An aspartate near the start of a helix was the most distinctive residue of this site, ringed in the starting model by a proline, an isoleucine, a glutamine, an arginine and a glutamate from the binder. It belonged to a largely helical, acidic surface of the target, an LTXXQ motif family protein from Marinoscillum. The binder was an antibody Fv.

Target sequence: MNALKVTMFAALICLGYQGMAQRGSFDPAERVSQEKQNVLESMEDLTEDQQVVIDQIYENHLEKVQEITASTDGPSPEVREKMMVINKEKNELMKDVLSDEQYAKYEQLIARKGRGPRGK

Starting Fv sequence: VH: EVQLVESGGGLVQPGGSLRLSCAASGLKFFFYPMRWVRQAPGKGLEWVSLIDPKGKIEYADSVKGRFIISRHNSKNILYLQMNSLRAEDTAVYFCARFIQSRPGAVWGQGTAVTVSA VL: DIQLTQSPSFLSASVGDRVTITCRASQGISNKLAWYQQKPGRAPKLLIYAASKLPSGVPSRFSGSGSGTVFTLTISSLQPEDFATYYCQQTKSEPLTFGQGTKLEIK

Here is the predicted structure of the unmutated complex.
């Protein structure tokens, strides 16, 4: 693992801490950064090339999220539709870079947990 | 679906230059490491150059200082500027998108370069 | 750079034969090895990745094995369409080098 990758993760973690206690839990940019960290840390079988591609996919996605949030006055049906479109694009890119087995794991990592007992 | 099409090959004298292009459809280049691989007539595959999304560039020793890899991300075109060409550069040149230890490598059909007096 | 040496460089065989091609790496590469099939005038086609895994659509008569420094590609029963040149490629570290190739021809 190279120093650039470690440095990038540290920066993302710090951004997450700044927002967690407030409304950061629904901040789309912070959610993207936290998802990226989770994917890269939880998927232990990624090659260096896969990690580079995934990093680029998330940087591109974050940029689009920030453009959407900067160009609108808060939540709306239009914003929701735009977010759905770019999320679909991100997942198509992730499906292309990952094997079928890796993509299934990726889908589990990004899924929100449902209500109800977890194992209980 | 991803397709790669190379162009720009031809006949050139030693010491001359050519610029190869590789156009992608179905996927944007800027997400992926892209590579040039060549194959001399009757010979095996030889890695030539790499450019990755972060701007990392590598060359085979046999072409360092003479070849320049680049790409235009918005047009999805990969380039190989080949200068000071030598007879041993005669080959079919392929562009390729392949990821270490992942299925689904994509190769173009190649463009032929002949360096001859 | 990691060098790959294939053996044999040339192989003559009949339809129905079992064929084994070996690839040796100059240093350990774990399971980071791919095999390609190439027919004249065509781009290489991926047969095996991660030493032993078959992509969708590759016939089950192809199999790969090995780890570390020695790897094999096996074709269990040759078909007419299998006569081609076969290359190994290491996928551990840049540059992603190739073996010199094994040309498989009809006896």
């Amino acid at each position: 693992m190279n120093a650039l990758k470690v440095t990038m993760f540290a920066a993302l973690i710090c951004l997450g801490y700044q927002g967690m206690a407030q409304r950061g839990s629904f901040d789309p940019a912070e959610r993207v950064s936290q998802e990226k960290q989770n994917v890269l840390e939880s998927m232990e079988d990624l090659t260096e090339d896969q990690q580079v591609v995934i990093d680029q996919i998330y940087e591109n996605h974050l940029e689009k999220v920030q453009e959407i949030t900067a160009s609108t006055d808060g939540p709306s049906p239009e914003v929701r539709e735009k977010m759905m479109v770019i999320n679909k694009e991100k997942n198509e890119l992730m499906k292309d870079v990952l094997s079928d087995e890796q993509y299934a794991k990726y889908e589990q990592l990004i899924a929100r947990k449902g209500r109800g007992p977890r194992g209980k | 679906e991803v397709q790669l099409v190379e162009s720009g090959g031809g006949l050139v004298q030693p010491g001359g230059s050519l610029r190869l292009s590789c156009a992608a459809s179905g996927l944007k280049f800027f997400f992926y490491p892209m590579r040039w691989v060549r194959q001399a007539p009757g010979k095996g595959l030889e890695w030539v150059s790499l450019i990755d999304p972060k701007g990392k560039i590598e060359y085979a020793d046999s072409v360092k200082g003479r070849f320049i890899i680049s790409r235009h991300n918005s047009k999805n075109i990969l380039y190989l500027q080949m200068n000071s060409l030598r007879a041993e550069d005669t080959a079919v040149y392929f562009c390729a998108r392949f990821i270490q230890s992942r299925p689904g490598a994509v190769w173009g059909q190649g463009t032929a370069v002949t360096v001859s007096a | 750079d990691i060098q790959l040496t294939q053996s044999p460089s040339f192989l003559s065989a009949s339809v129905g034969d079992r064929v084994t091609i070996t690839c040796r790496a100059s240093q350990g590469i774990s399971n980071k090895l791919a095999w390609y099939q190439q027919k004249p005038g065509r781009a290489p086609k991926l047969l095996i990745y991660a030493a032993s895994k078959l992509p969708s659509g590759v016939p089950s008569r192809f199999s790969g094995s090995g780890s570390g420094t020695v790897f094999t590609l096996t074709i269990s029963s040759l078909q007419p369409e299998d006569f081609a040149t076969y290359y190994c490629q290491q996928t551990k570290s840049e540059p992603l080098t190739f073996g010199q190739g094994t040309k498989l021809e009809i006896k």

Binder residues are marked VH or VL and numbered sequentially along each chain. Every structure and binding effect described here was computed, not measured. Each design was compared with the parent sequence, meaning the best one up to that point.

## VH D52M

VH D52M, in CDR-H2, was predicted to be tolerated, with no real change. Aspartate and methionine alike only grazed target Val52, so the greasier side chain found little to bury. VH Gln100 lost its packing against target Thr47, and the parent sequence stayed.

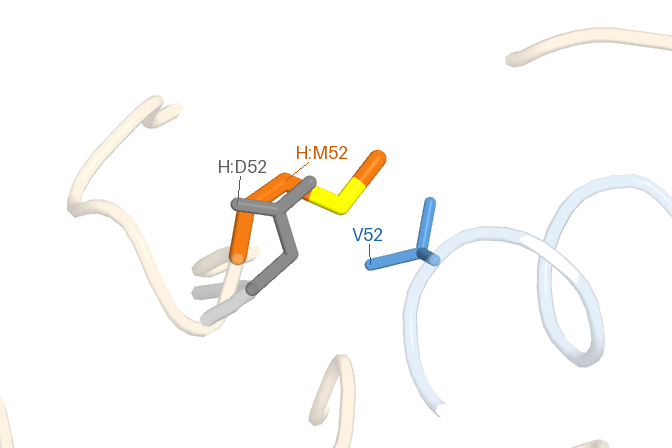
VH D52M is shown beside target Val52, with the old side chain gray, the new one orange and target residues blue. Dashes in these pictures mark polar contacts in a single prediction; some don't hold up in repeat predictions, and the text doesn't count them.

## VH P53G

VH P53G was predicted to destabilize the complex severely. The CDR-H2 proline had rested against target Val52 and Gln56, whereas the glycine design could not be placed reliably. Removing the ring probably cost both packing surface and loop rigidity.

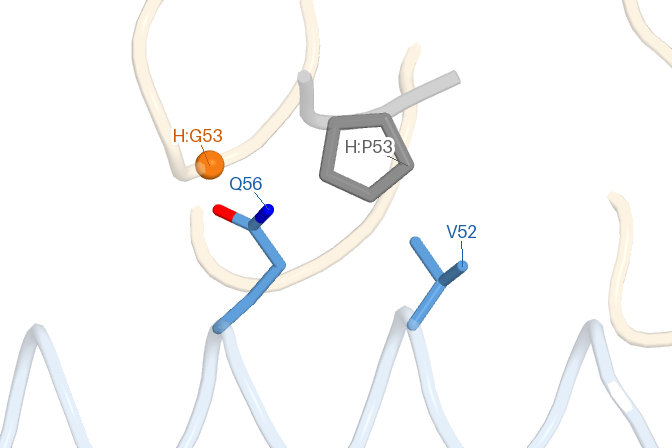
VH P53G is shown with target Val52 and Gln56.

## VH Q100R

In CDR-H3, VH Q100R was predicted to diminish binding. Glutamine had packed against target Thr47 and Asp49. Arginine gave up the threonine, kept the aspartate, and formed salt bridges to target Glu48 and Asp49. Exposed ion pairs may not repay the cost of desolvating and ordering a long side chain. The substitution was dropped.

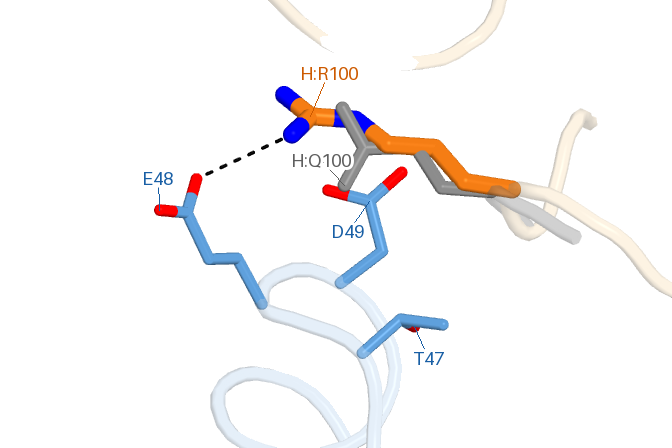
VH Q100R is shown with target Thr47, Glu48 and Asp49.

## VL T91A

VL T91A was predicted to be advantageous, and this design became the parent sequence. Neither threonine nor alanine made lasting contact with the target from this CDR-L3 position, so the contacts did not explain the gain.

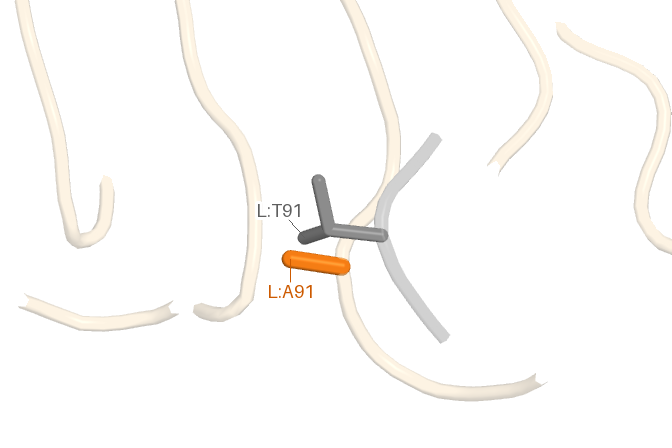
VL T91A is shown, with no target residue near enough to draw.

## VH S101V

VH S101V was predicted to be neutral and was not kept. The CDR-H3 serine had brushed target Thr47 and Gln50. Valine packed more fully against Gln50, but VH Gln100 came away from target Asp49, so gain and loss may have cancelled.

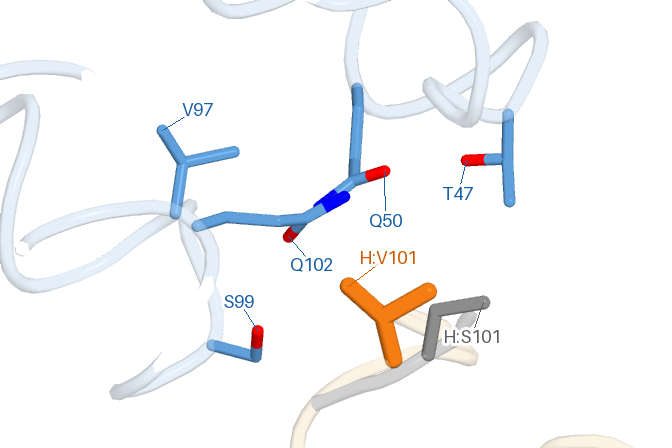
VH S101V is shown with target Thr47, Gln50, Val97, Ser99 and Gln102.

## VH I99Y

VH I99Y was predicted to be highly damaging. The CDR-H3 isoleucine had made light contact with target Asp49, Gln50, Val53 and Val97. Tyrosine packed on Val97, while VH Phe30 gained contacts with target Gln56 and Asn60, and VH Ser101 hydrogen-bonded to target Gln50. These additions left the loss unexplained, although the larger ring may have shifted the fit.

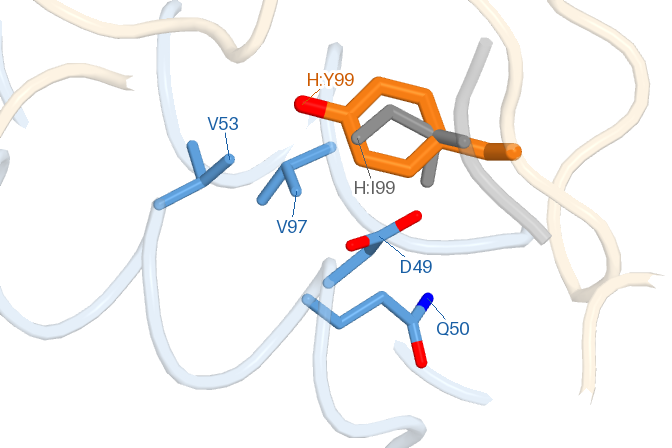
VH I99Y is shown with target Asp49, Gln50, Val53 and Val97.

## VH F31G

VH F31G was predicted to diminish binding sharply. The CDR-H1 phenylalanine had lain against target Gln56, Ile57, Asn60 and Leu93, while glycine scarcely reached target Val53 and Gln56. Uncovering the hydrophobic isoleucine and leucine was a likely cause.

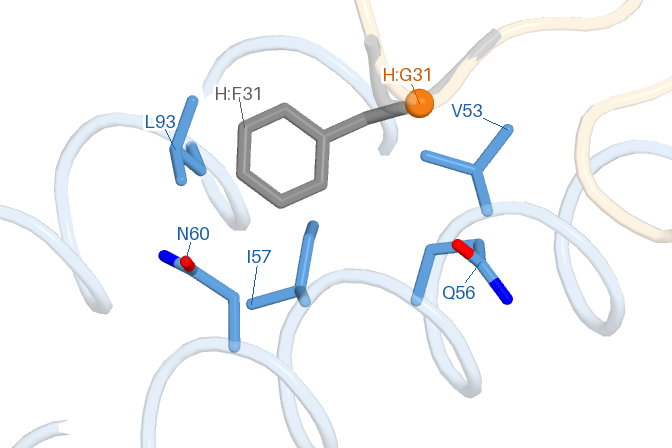
VH F31G is shown with target Val53, Gln56, Ile57, Asn60 and Leu93.

## VH Y32T

Next door, VH Y32T was predicted to destabilize the complex greatly. Tyrosine had combined packing on target Val53 and Val97 with a hydrogen bond to target Asp96. Threonine, apparently too short for either job, merely skimmed Val53. VH Gln100 also left target Asp49, and new contacts from VH Phe30 and Ile99 did not compensate.

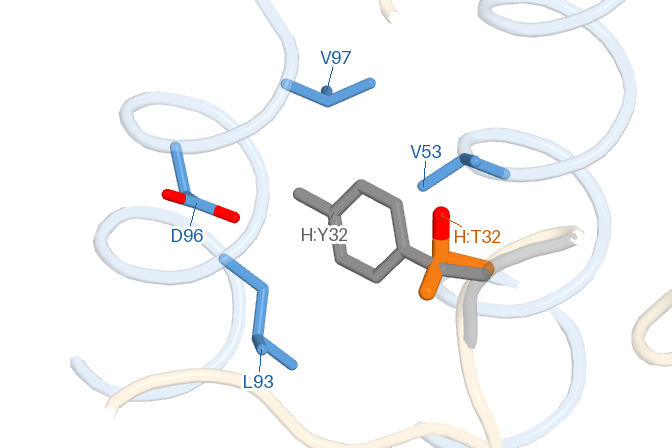
VH Y32T is shown with target Val53, Leu93, Asp96 and Val97.

## VL K32F

VL K32F was predicted to boost binding, and it joined VL T91A in the parent sequence. The CDR-L1 lysine had hardly met target Thr47, but phenylalanine packed against it. A flat ring probably covered this loop better than a flexible, charged chain. Elsewhere, VH Pro33 gained packing on target Val52, and VH Gln100 lost it on target Asp49.

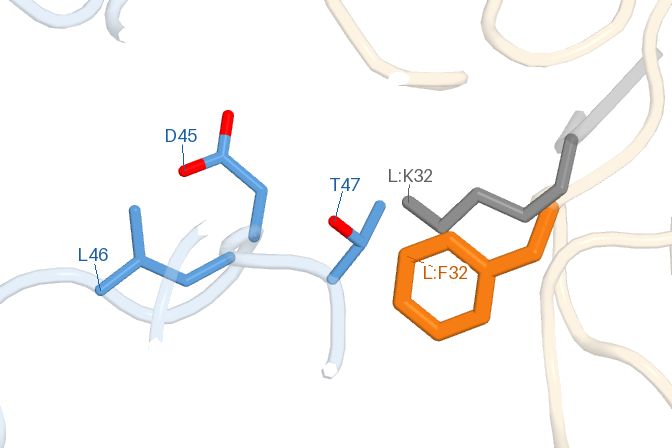
VL K32F is shown with target Asp45, Leu46 and Thr47.

## VH F31V

VH F31V was predicted to be very damaging. Valine kept phenylalanine's contacts with target Gln56, Ile57 and Leu93 and added Val53, but missed Asn60. VH Phe30 also lost target Gln56. As with glycine, a smaller residue seemed unable to replace the ring, even though this one was hydrophobic.

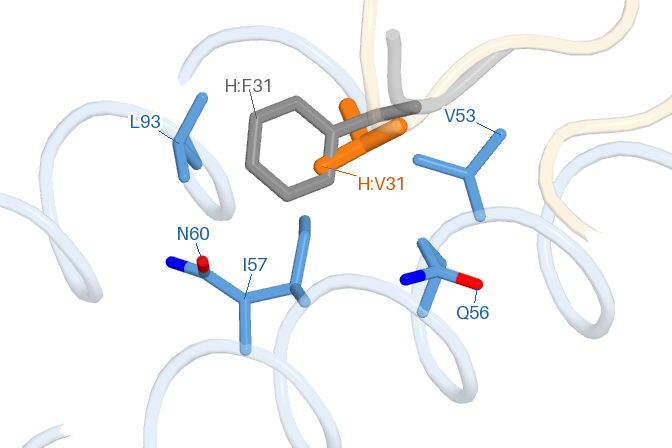
VH F31V is shown with target Val53, Gln56, Ile57, Asn60 and Leu93.

## VH P33Y

With VH P33Y, binding was predicted to diminish steeply. The CDR-H1 proline had sat against target Asp49 and Val52, and the tyrosine design gave no dependable binding geometry. The bulky ring may have lacked room, or the loop may have needed proline's constraint.

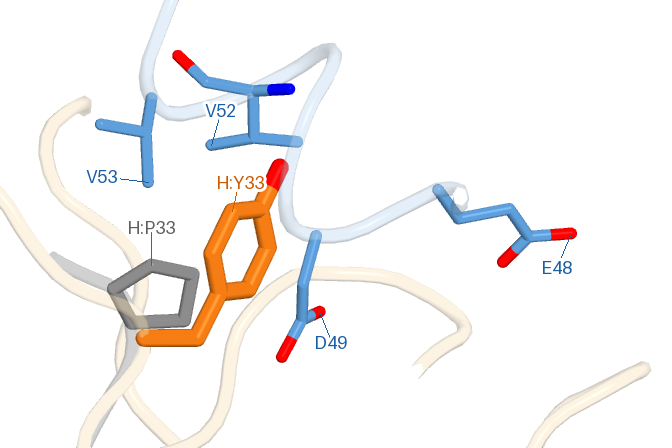
VH P33Y is laid onto the earlier design's pose, with target Glu48, Asp49, Val52 and Val53.

## VH Y32L

VH Y32L was predicted to destabilize the complex badly. Tyrosine had engaged target Val53, Val97 and Asp96, but with leucine the Fv's placement became uncertain. Together with the threonine design, this suggested that neither a short hydroxyl-bearing residue nor a purely aliphatic one could stand in for tyrosine.

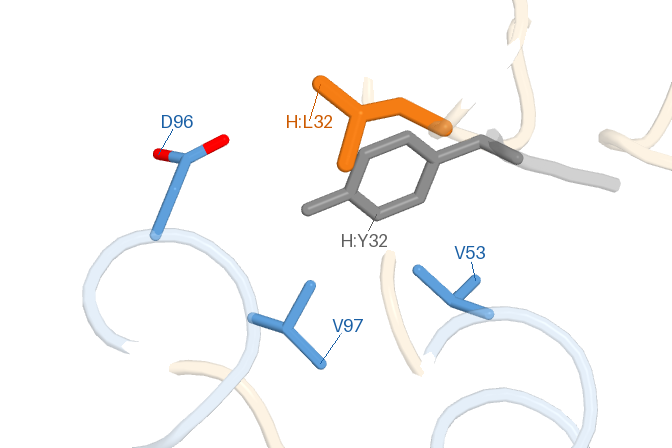
VH Y32L is shown with target Val53, Asp96 and Val97.

## VL E94N

VL E94N was predicted to stabilize the complex and was added to the parent sequence. The CDR-L3 glutamate had placed a negative charge near target Asp49. Asparagine removed that charge and hydrogen-bonded to target Glu48, partly through backbone atoms. Relief of repulsion and the new bonds could both have contributed.

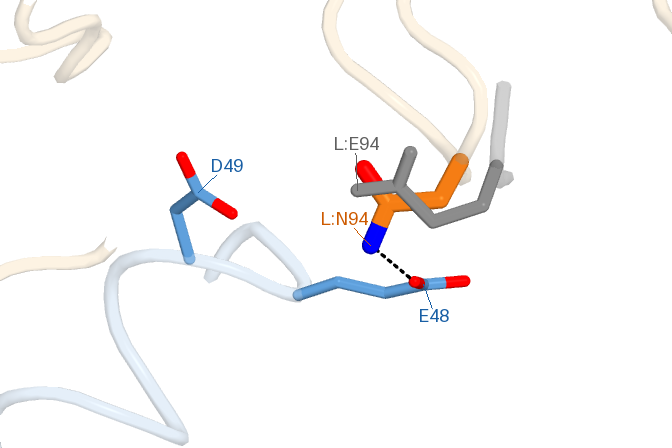
VL E94N is shown with target Glu48 and Asp49.

## VH F31W

VH F31W was predicted to diminish binding drastically. Tryptophan touched the same target residues as phenylalanine: Gln56, Ile57, Asn60 and Leu93. However, VH Phe30 lost target Gln56, VH Lys28 lost its packing on target Asp96, and VH Arg97 lost its salt bridge to that aspartate. The larger ring probably displaced its neighbors. Since smaller residues also fared poorly, this position appeared to select for phenylalanine's size and shape.

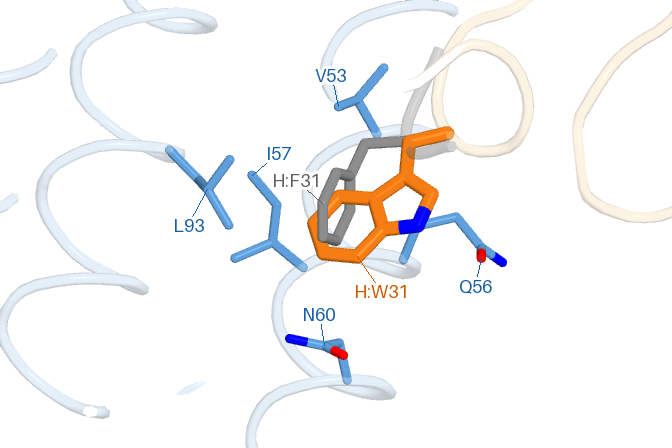
VH F31W is shown with target Val53, Gln56, Ile57, Asn60 and Leu93.

## The resulting design

The best design carried VL K32F+T91A+E94N with VH unchanged. It was predicted to boost binding greatly over the starting Fv, and its interface was modelled with confidence.

Final Fv sequence: VH: EVQLVESGGGLVQPGGSLRLSCAASGLKFFFYPMRWVRQAPGKGLEWVSLIDPKGKIEYADSVKGRFIISRHNSKNILYLQMNSLRAEDTAVYFCARFIQSRPGAVWGQGTAVTVSA VL: DIQLTQSPSFLSASVGDRVTITCRASQGISNFLAWYQQKPGRAPKLLIYAASKLPSGVPSRFSGSGSGTVFTLTISSLQPEDFATYYCQQAKSNPLTFGQGTKLEIK

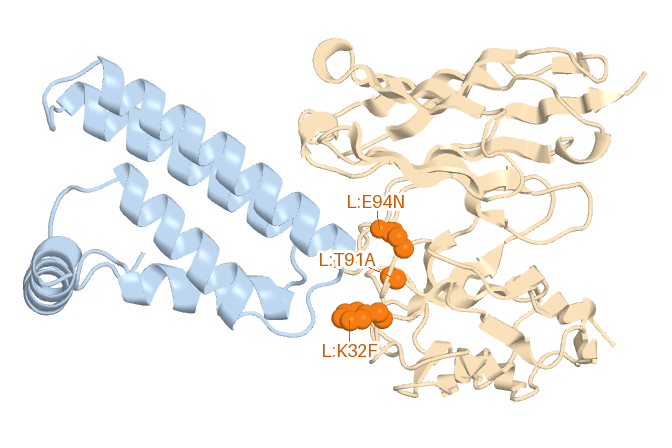
The whole final complex is shown with the target pale blue, the binder pale orange and the substituted side chains as orange spheres.

## What this target wants

The predictions favored a closely fitted core: VH Phe31 over target Ile57 and Leu93, and VH Tyr32 across target Val53 and Val97 with a hydrogen bond to Asp96. They also favored compact prolines at VH 33 and 53 beside target Val52, and isoleucine over tyrosine at VH 99.

In the final model, basic residues answered the target's acids, though these pairs were not tested by substitution. VH Arg35 met Asp49, VH Lys54 met Asp55 and Glu59, VH Lys28 and Arg97 met Asp96, VH Arg102 met Asp100, and VL Lys53 met Glu101.

Predicted gains came from VL: an aromatic ring at 32 against the target's Asp45–Thr47 loop, a neutral hydrogen-bonding side chain at 94, and, for unclear reasons, alanine at 91. The predictions argued against resizing the core residues, placing a negative charge beside target Asp49, or assuming that extra salt bridges, such as those from arginine at VH 100, must help.